# A Nanobody Against a Gammaproteobacterial Gamma-Glutamylcyclotransferase Family Protein

The target is a gamma-glutamylcyclotransferase family protein from Gammaproteobacteria; the chain shown may be one domain of it. The binder is a nanobody, and both chains are numbered sequentially. No measured affinities back anything said here about binding: structures and outcomes alike are computed.

Target sequence: MSDRVFVYGTLRRGEVNHHLMSGAEYCGEHVTLPRYRMIHLGAYPGVVEGGNTAIVGEIYRVNGQQFTQLDRLEDYPRLYNRKLIPTPWGSAWIYTYRGVRNGRPVIPGGDWLGQQRPGPFSLY

Starting nanobody: QVQLQQSGGGLVQAGGSLRLSCAASGRTSSIHSVGWFRQAPGKEREFVGGIYIKSGDTTYADSVRGRFTISRDDAKATVYLQMNSLKPEDTAVYYCATVLVWYERGTKQVEAIWGQGTQVTVSS

Predicted structure:
Amino acid sequence: MSDRVFVYGTLRRGEVNHHLMSGAEYCGEHVTLPRYRMIHLGAYPGVVEGGNTAIVGEIYRVNGQQFTQLDRLEDYPRLYNRKLIPTPWGSAWIYTYRGVRNGRPVIPGGDWLGQQRPGPFSLY
Amino acid sequence: QVQLQQSGGGLVQAGGSLRLSCAASGRTSSIHSVGWFRQAPGKEREFVGGIYIKSGDTTYADSVRGRFTISRDDAKATVYLQMNSLKPEDTAVYYCATVLVWYERGTKQVEAIWGQGTQVTVSS
């Protein structure tokens, strides 16, 4: 059973929900194999399977209470599901988005922090 | 830039073996990981296995674990997929994909490059 999570959105360092990682051991940055798509959901991203994008994120080691809090944040299993992916620190959980994705902008670099966020002018 | 050339596919009887090659050329020092994927007619593309170049760590889909092995030849910038004990359900177009990671002025860049695909057909 893995106690590692791969976070790619609002839980990353400097993001609005990062306080939920307080006390968790930071393992390092990780880039996945290119089997995903990252979509822009407004205030947060979603990762879905079936695309050609590698996802950029961070690996943390969490305890059981923190893991429960992450499941609540992600509204698991309704809004997000989760699955194990390999990392240099062993298997880690990635949350995968289950909601409506039609018409949502794609984040082509797979890095929530590494792109300028869409604003009113990004549509042009 | 990086380009990928795949080779090694073909027709084989069930129980047989094939080795697929994914040869990279160009700025190969940027290669972070290589993944193998397959897509059978009428099915979604599925992950087969992958290797992280720096660590040498490999991972495999459950359907191929114990039968398929990923290896590499760093001097040739080539990754191999050794497929043993082949079954008719392994019939698919196989793709290799690389994740490139590099830094420009301190900014991480991530790109995925895909091979052209090679047909593997396993007859009963």
């Amino acid at each position: 059973m893995s106690d590692r999570v791969f976070v790619y959105g609002t839980l990353r360092r400097g993001e609005v929900n990062h306080h939920l990682m307080s006390g968790a051991e930071y393992c390092g940055e990780h880039v996945t194999l290119p089997r995903y798509r990252m979509i822009h959901l407004g205030a947060y991203p979603g990762v879905v399977e079936g695309g050609n994008t590698a996802i950029v994120g961070e690996i943390y080691r969490v305890n059981g209470q923190q893991f429960t809090q992450l499941d609540r944040l992600e509204d698991y299993p309704r809004l997000y599901n989760r699955k194990l992916i390999p990392t240099p620190w062993g298997s880690a959980w990635i949350y995968t988005y289950r909601g409506v994705r039609n018409g949502r902008p794609v984040i082509p670099g797979g890095d929530w922090l590494g792109q300028q966020r869409p604003g009113p002018f990004s549509l042009y | 830039q990086v380009q990928l050339q795949q080779s090694g596919g073909g027709l084989v009887q069930a129980g047989g073996s094939l080795r697929l090659s994914c040869a990279a050329s160009g700025r190969t020092s940027s290669i972070h990981s290589v993944g193998w994927f397959r897509q059978a007619p009428g099915k979604e593309r599925e992950f087969v296995g992958g290797i992280y170049i720096k660590s040498g760590d490999t991972t495999y889909a459950d359907s191929v674990r114990g039968r398929f092995t990923i290896s590499r030849d760093d001097a040739k910038a080539t990754v191999y997929l050794q497929m043993n004990s082949l079954k008719p359900e392994d019939t698919a177009v196989y793709y290799c994909a690389t994740v490139l990671v590099w830094y420009e002025r301190g900014t991480k860049q991530v790109e995925a490059i895909w091979g052209q695909g090679t047909q593997v057909t396993v007859s009963s």

## The site and the starting interface

The target site combines strand residues (Glu29, His30, Val31, Val56, Pro86, Thr87) with loop residues (Thr32, Leu33, Pro34, Arg35, Asn52, Ala54, Pro88, Arg117). Much of it is nonpolar, with Glu29 as a negative charge at one side.

In the starting model, the binder's CDR3 covers much of this surface: Val99 meets target Leu33, Pro34 and Ala54, Val101 and Val110 meet Val31, and Lys108 forms a salt bridge with Glu29. From CDR2, Tyr52 reaches His30 and Pro86. Framework residues Phe37, Arg45, Phe47 and Trp114 also contribute.

## CDR3 against the Glu29 to Pro34 stretch

Tighter or looser binding after Ser33 to Gly, Val99 to Leu and Val101 to Tyr?

Result: Looser, by a wide predicted margin; the running best is still the starting design. There, binder Val99 and Val101 sit against the target's nonpolar residues, while Ser33 makes slight contact with Leu33. The variant's modelled placement is too uncertain to read new contacts, and the three swaps cannot be separated.

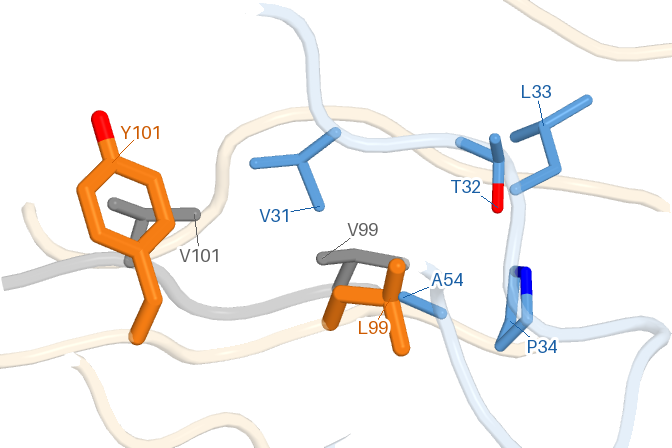
Val99 to Leu and Val101 to Tyr, laid onto the earlier design's pose near target Val31, Thr32, Leu33, Pro34 and Ala54, with old side chains gray, new ones orange and target residues blue. Here and below, any dashes link polar atoms that lie close in one sampled model; the text follows the consensus of the predictions, so the two can differ.

Say whether Tyr103 to Trp raises binding.

Result: It doesn't; predicted binding is flat, and the swap is not kept. Binder Tyr103 has only a light contact with target Glu29, and Trp103 has the same. One large aromatic replaces another at the edge of the interface, which probably explains why little changes.

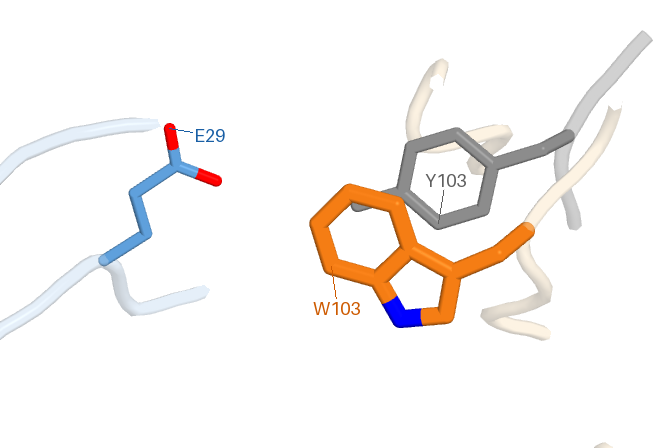
Tyr103 to Trp in the binder, beside target Glu29.

Does the Val110 to Tyr variant lose affinity for the target?

Result: Yes, a large loss is predicted, and the running best is unchanged. Binder Val110 nestles against target Val31 and Val56, but with tyrosine the model finds no dependable placement. Tyrosine is much larger and carries a polar hydroxyl, so it may not fit where a compact nonpolar side chain did.

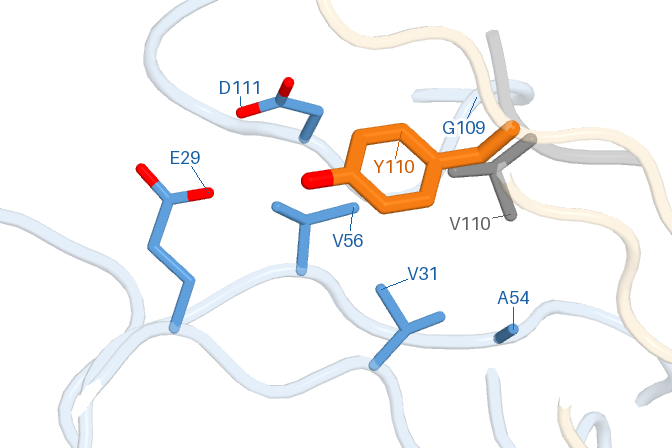
Val110 to Tyr in the binder, with target Glu29, Val31, Ala54, Val56, Gly109 and Asp111.

If we introduced Thr107 to Ile and Ala112 to Thr, should we expect the binder to improve?

Result: Yes, a large improvement is expected, and both swaps enter the running best. Yet the contacts hardly account for it. Residue 107 has no steady target contact before or after, and residue 112 touches target Pro34 either way. Elsewhere, binder His32 gains a hydrogen bond to the backbone of Val31. Neither swap can be credited alone.

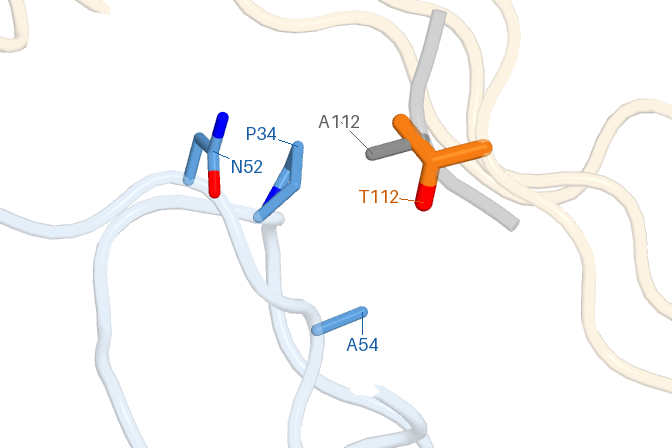
Ala112 to Thr in the binder, near target Pro34, Asn52 and Ala54.

Should I expect Lys108 to Leu to boost binding?

Result: Yes, a plain boost is predicted, and Leu108 joins the running best. The swap gives up the salt bridge with target Glu29 and leaves light contacts with Glu29, Val31 and Val56; binder Thr59 also loses its contact with Pro86. A nonpolar side chain may suit the nearby valines better, though the contact list alone would not have foretold a gain.

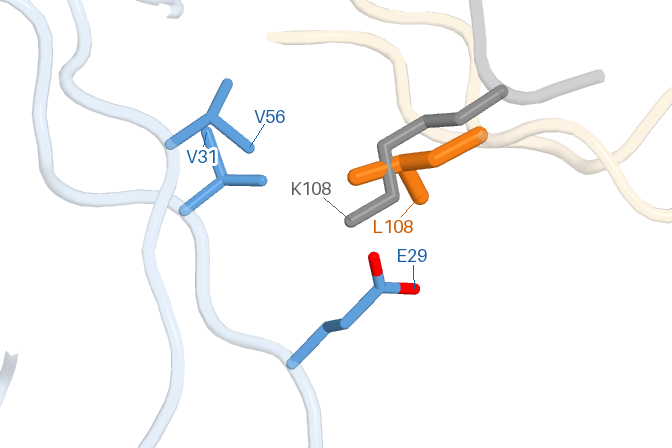
Lys108 to Leu in the binder, with target Glu29, Val31 and Val56.

## CDR1 beside Leu33

Would you expect Gly35 to Leu to help this binder engage the target?

Result: No, it should hinder engagement badly; the running best keeps Gly35. Glycine only grazes target Leu33, and the leucine variant yields no trustworthy pose. Glycine has no side chain, so the added bulk is a likely source of trouble.

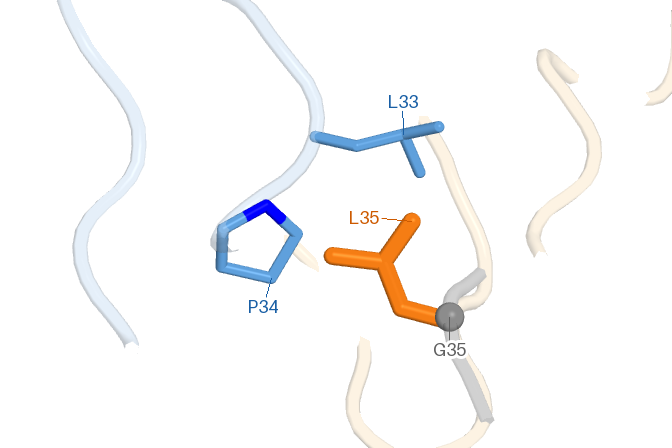
Gly35 to Leu in the binder, laid onto the earlier design's pose near target Leu33 and Pro34.

Tighter or looser binding after Ser33 to Tyr?

Result: Looser, with a large predicted drop, so Ser33 stays. In the running best this small serine rests against target Leu33. The tyrosine variant has no reliable modelled placement, perhaps because so large a side chain is hard to accommodate there.

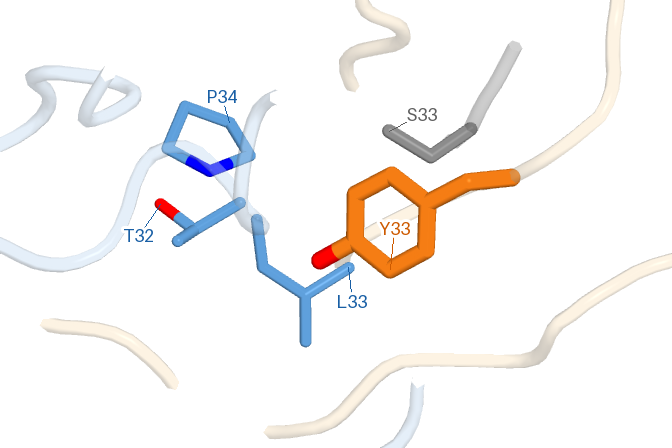
Ser33 to Tyr in the binder, near target Thr32, Leu33 and Pro34.

## CDR2 along Pro86 to Pro88

Say whether Asp57 to Leu raises binding.

Result: It does, by a plain predicted step, and Leu57 is carried forward. Binder Asp57 touches only target Pro86, whereas Leu57 covers Pro86, Thr87 and Pro88. Ser55 and Thr59 also gain proline contacts, while Ser33 loses Leu33 and Tyr52 loses Pro86. A nonpolar side chain plausibly suits this proline-rich strip better than a charged one.

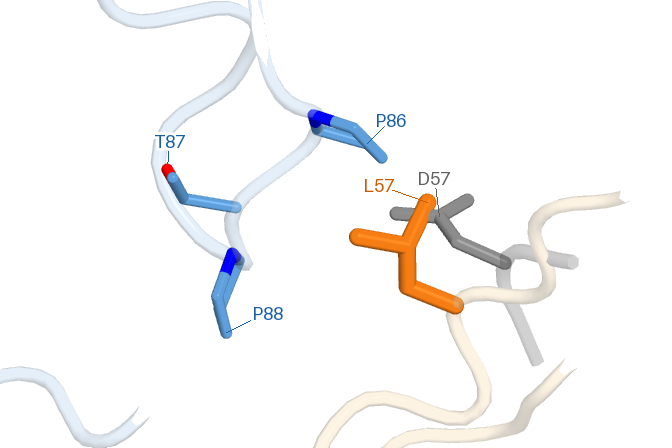
Asp57 to Leu in the binder, with target Pro86, Thr87 and Pro88.

Does the Tyr52 to Trp variant lose affinity for the target?

Result: No, affinity is predicted to hold about level, and Tyr52 remains in the running best. Binder Tyr52 touches target His30 and Leu33 and hydrogen-bonds to the backbone of Leu33. Trp52 keeps both neighbors, adds Thr32 and Pro86, and hydrogen-bonds to the backbone of Val31 instead. Contacts from His32 and Val110 to Val31 disappear, so gains and losses may offset.

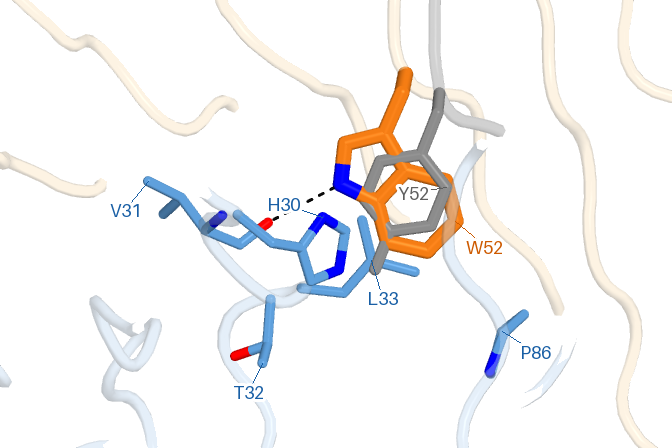
Tyr52 to Trp in the binder, with target His30, Val31, Thr32, Leu33 and Pro86.

## CDR1, CDR2 and CDR3 together

If we introduced Gly35 to Met, Tyr52 to Met and Tyr103 to His, should we expect the binder to improve?

Result: No, expect a steep decline; none of the three is kept. The running best has Gly35 lightly against target Leu33, Tyr52 on His30 and Leu33, and Tyr103 hydrogen-bonded to Glu29. The variant's pose is too unsure to show what replaces them. Added bulk at residue 35 is a plausible contributor, as with leucine there, but the swaps are not isolated.

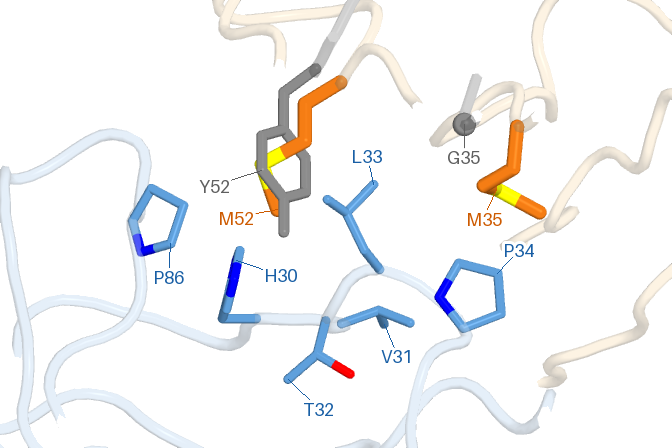
Tyr52 to Met and Gly35 to Met in the binder, with target His30, Val31, Thr32, Leu33, Pro34 and Pro86.

Should I expect Leu57 to Asp and Glu104 to Arg to boost binding?

Result: No, expect a plain decline; the running best keeps Leu57 and Glu104. Asp57 retains just a slight contact with target Thr87, and Ser55 loses Pro88, although Ser33 regains Leu33 and Tyr52 regains Pro86. Residue 104 has no steady target contact either way. Putting a charge back beside the prolines is the likelier cause, but Arg104 cannot be ruled out.

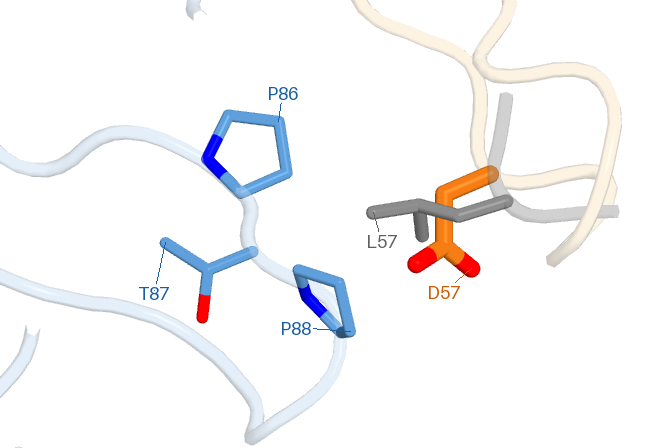
Leu57 to Asp in the binder, with target Pro86, Thr87 and Pro88.

Would you expect Tyr52 to Ala, Leu57 to Val and Tyr103 to Val to help this binder engage the target?

Result: No, engagement should suffer greatly, and the running best stands. The modelled pose shifts: Ala52 now meets target Pro86 and Thr87, Val57 meets Pro86, Gly90 and Ser91, and Val103 has no steady contact. Some new contacts form, but His32, Phe47 and Val99 each lose one. Losing the large aromatic at residue 52 may matter, though the trio cannot be untangled.

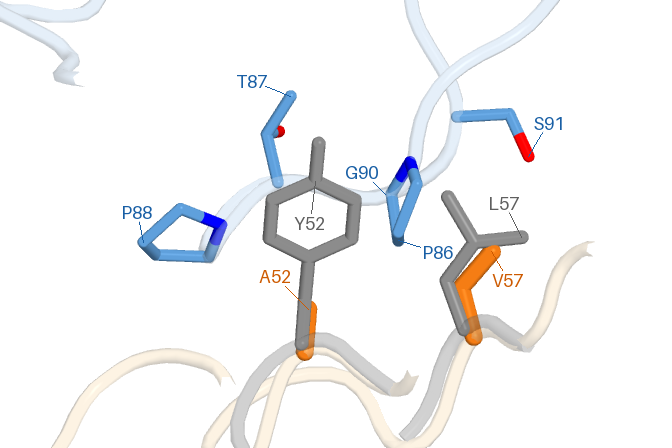
Tyr52 to Ala and Leu57 to Val, with the old binder laid onto the new pose near target Pro86, Thr87, Pro88, Gly90 and Ser91.

Tighter or looser binding after Ser33 to Phe and Tyr52 to Gln?

Result: Looser, again by a large predicted margin, so neither swap is kept. Phe33 gains contacts with target His30, Val31, Thr32 and Leu33, yet Gln52 gives up His30 and Leu33 for Pro88, and Leu57 loses Thr87 and Pro88. More contact at residue 33 does not rescue the pair. Gln52 lacks tyrosine's aromatic surface, a possible factor.

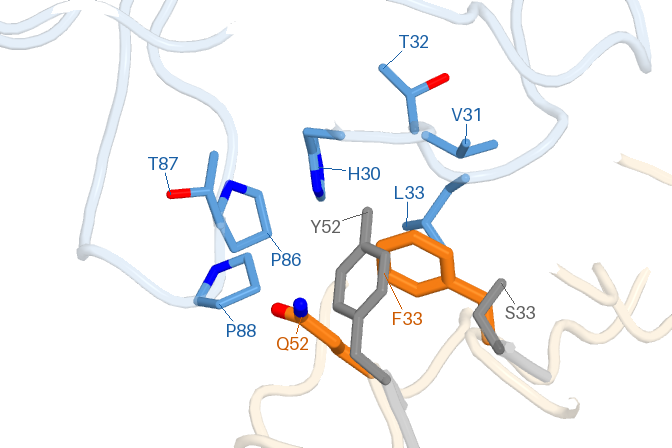
Tyr52 to Gln and Ser33 to Phe in the binder, with target His30, Val31, Thr32, Leu33, Pro86, Thr87 and Pro88.

Say whether Tyr52 to Trp, Leu57 to Phe and Tyr103 to Leu, made together, raise binding.

Result: They don't; predicted binding is flat, and the running best is unchanged. Trp52 spans target His30, Thr32, Leu33 and Pro88, and Phe57 holds the same three residues as Leu57. Leu103 loses the hydrogen bond to Glu29, and His32, Val101 and Leu108 each drop a contact, while Arg45 gains a hydrogen bond to Asn52. Large nonpolar side chains at 52 and 57 seem tolerated, perhaps with gains and losses balancing.

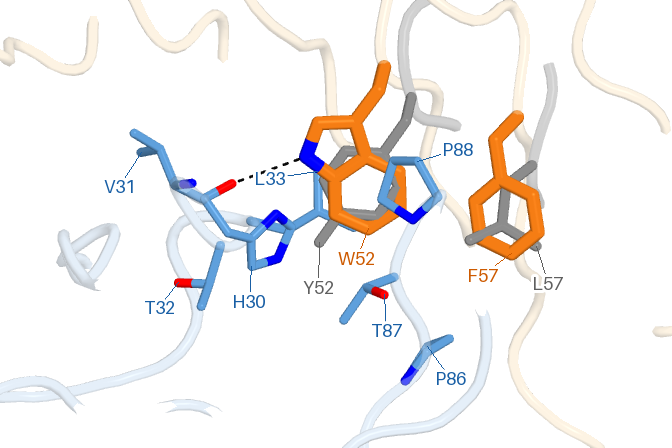
Tyr52 to Trp and Leu57 to Phe in the binder, with target His30, Val31, Thr32, Leu33, Pro86, Thr87 and Pro88.

## CDR3 away from the contact surface

Does the Glu111 to Thr variant lose affinity for the target?

Result: No, affinity is predicted to be preserved, and Glu111 stays in the running best. Neither side chain has a steady target contact, which fits the lack of change.

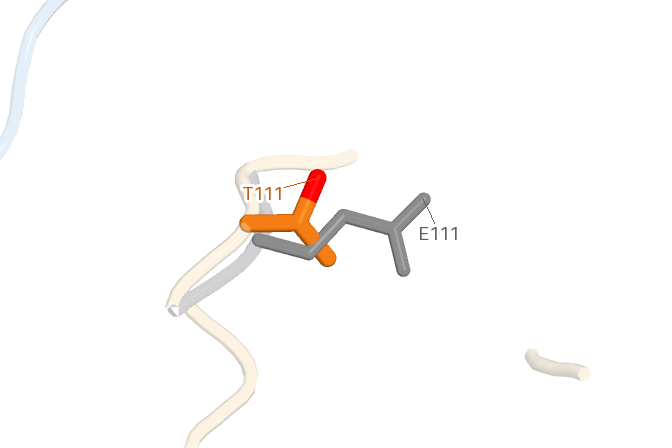
Glu111 to Thr in the binder, with no target residue close enough to be drawn.

## CDR1 and CDR2 over His30 to Leu33

If we introduced His32 to Tyr, Ser33 to Ala and Tyr52 to Trp, should we expect the binder to improve?

Result: Yes, a plain improvement is expected, and all three swaps enter the running best. Tyr32 keeps the hydrogen bond to the backbone of target Val31, adds one to His30, and rests against Val31. Ala33 still only brushes Leu33, and Trp52 makes the contacts it made when tried alone. Since that lone swap was flat, the gain probably needs Tyr32, Ala33 or the combination.

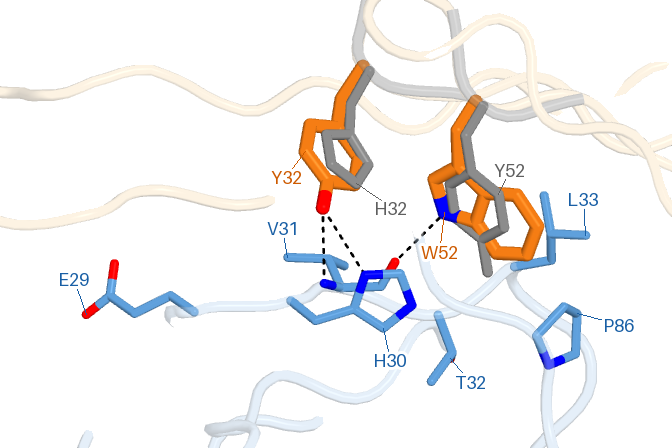
Tyr52 to Trp and His32 to Tyr in the binder, with target Glu29, His30, Val31, Thr32, Leu33 and Pro86.

## The overall best

That last variant is the overall best, predicted to be far better than the starting design. It carries Tyr32, Ala33, Trp52, Leu57, Ile107, Leu108 and Thr112.

Final nanobody: QVQLQQSGGGLVQAGGSLRLSCAASGRTSSIYAVGWFRQAPGKEREFVGGIWIKSGLTTYADSVRGRFTISRDDAKATVYLQMNSLKPEDTAVYYCATVLVWYERGILQVETIWGQGTQVTVSS

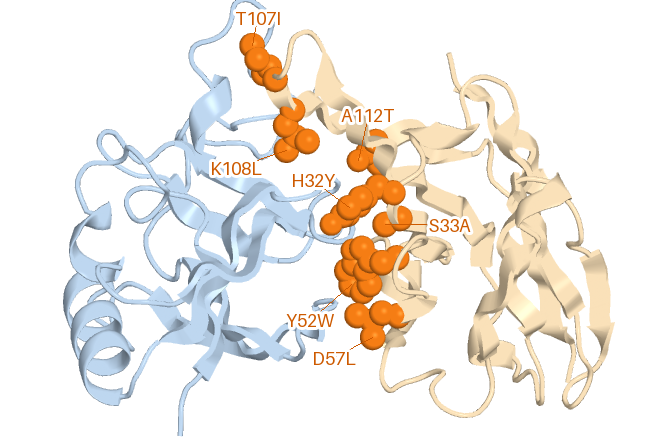
The whole final complex, target pale blue and binder pale orange, with side chains that differ from the start as orange spheres.

## What this target wants from a binder

The predictions favor a largely nonpolar interface with a few well-placed hydrogen bonds. At binder residue 52, they favor a large aromatic: tyrosine and tryptophan both serve, while methionine, alanine and glutamine appear only in combinations that fail badly. At 57, leucine suits target Pro86 to Pro88 better than aspartate; phenylalanine seems tolerated, and valine is unresolved.

In CDR1, keep residue 35 as glycine and residue 33 small, since tyrosine at 33 is costly by itself. Tyrosine at 32 looks promising against His30 and Val31, but was never tested alone. In CDR3, keep Val110 compact beside Val31 and Val56, and prefer leucine to lysine at 108 despite nearby Glu29. Retaining Val99 and Val101 is the cautious choice, as their replacements were tried only together. Ile107 and Thr112 are worth keeping as a pair, for reasons the contacts leave open.

Residues 103 and 111 offer little leverage: tryptophan at 103 and threonine at 111 change almost nothing. Above all, avoid adding bulk at tight positions or charge beside the prolines, and do not assume that more contacts mean better predicted binding.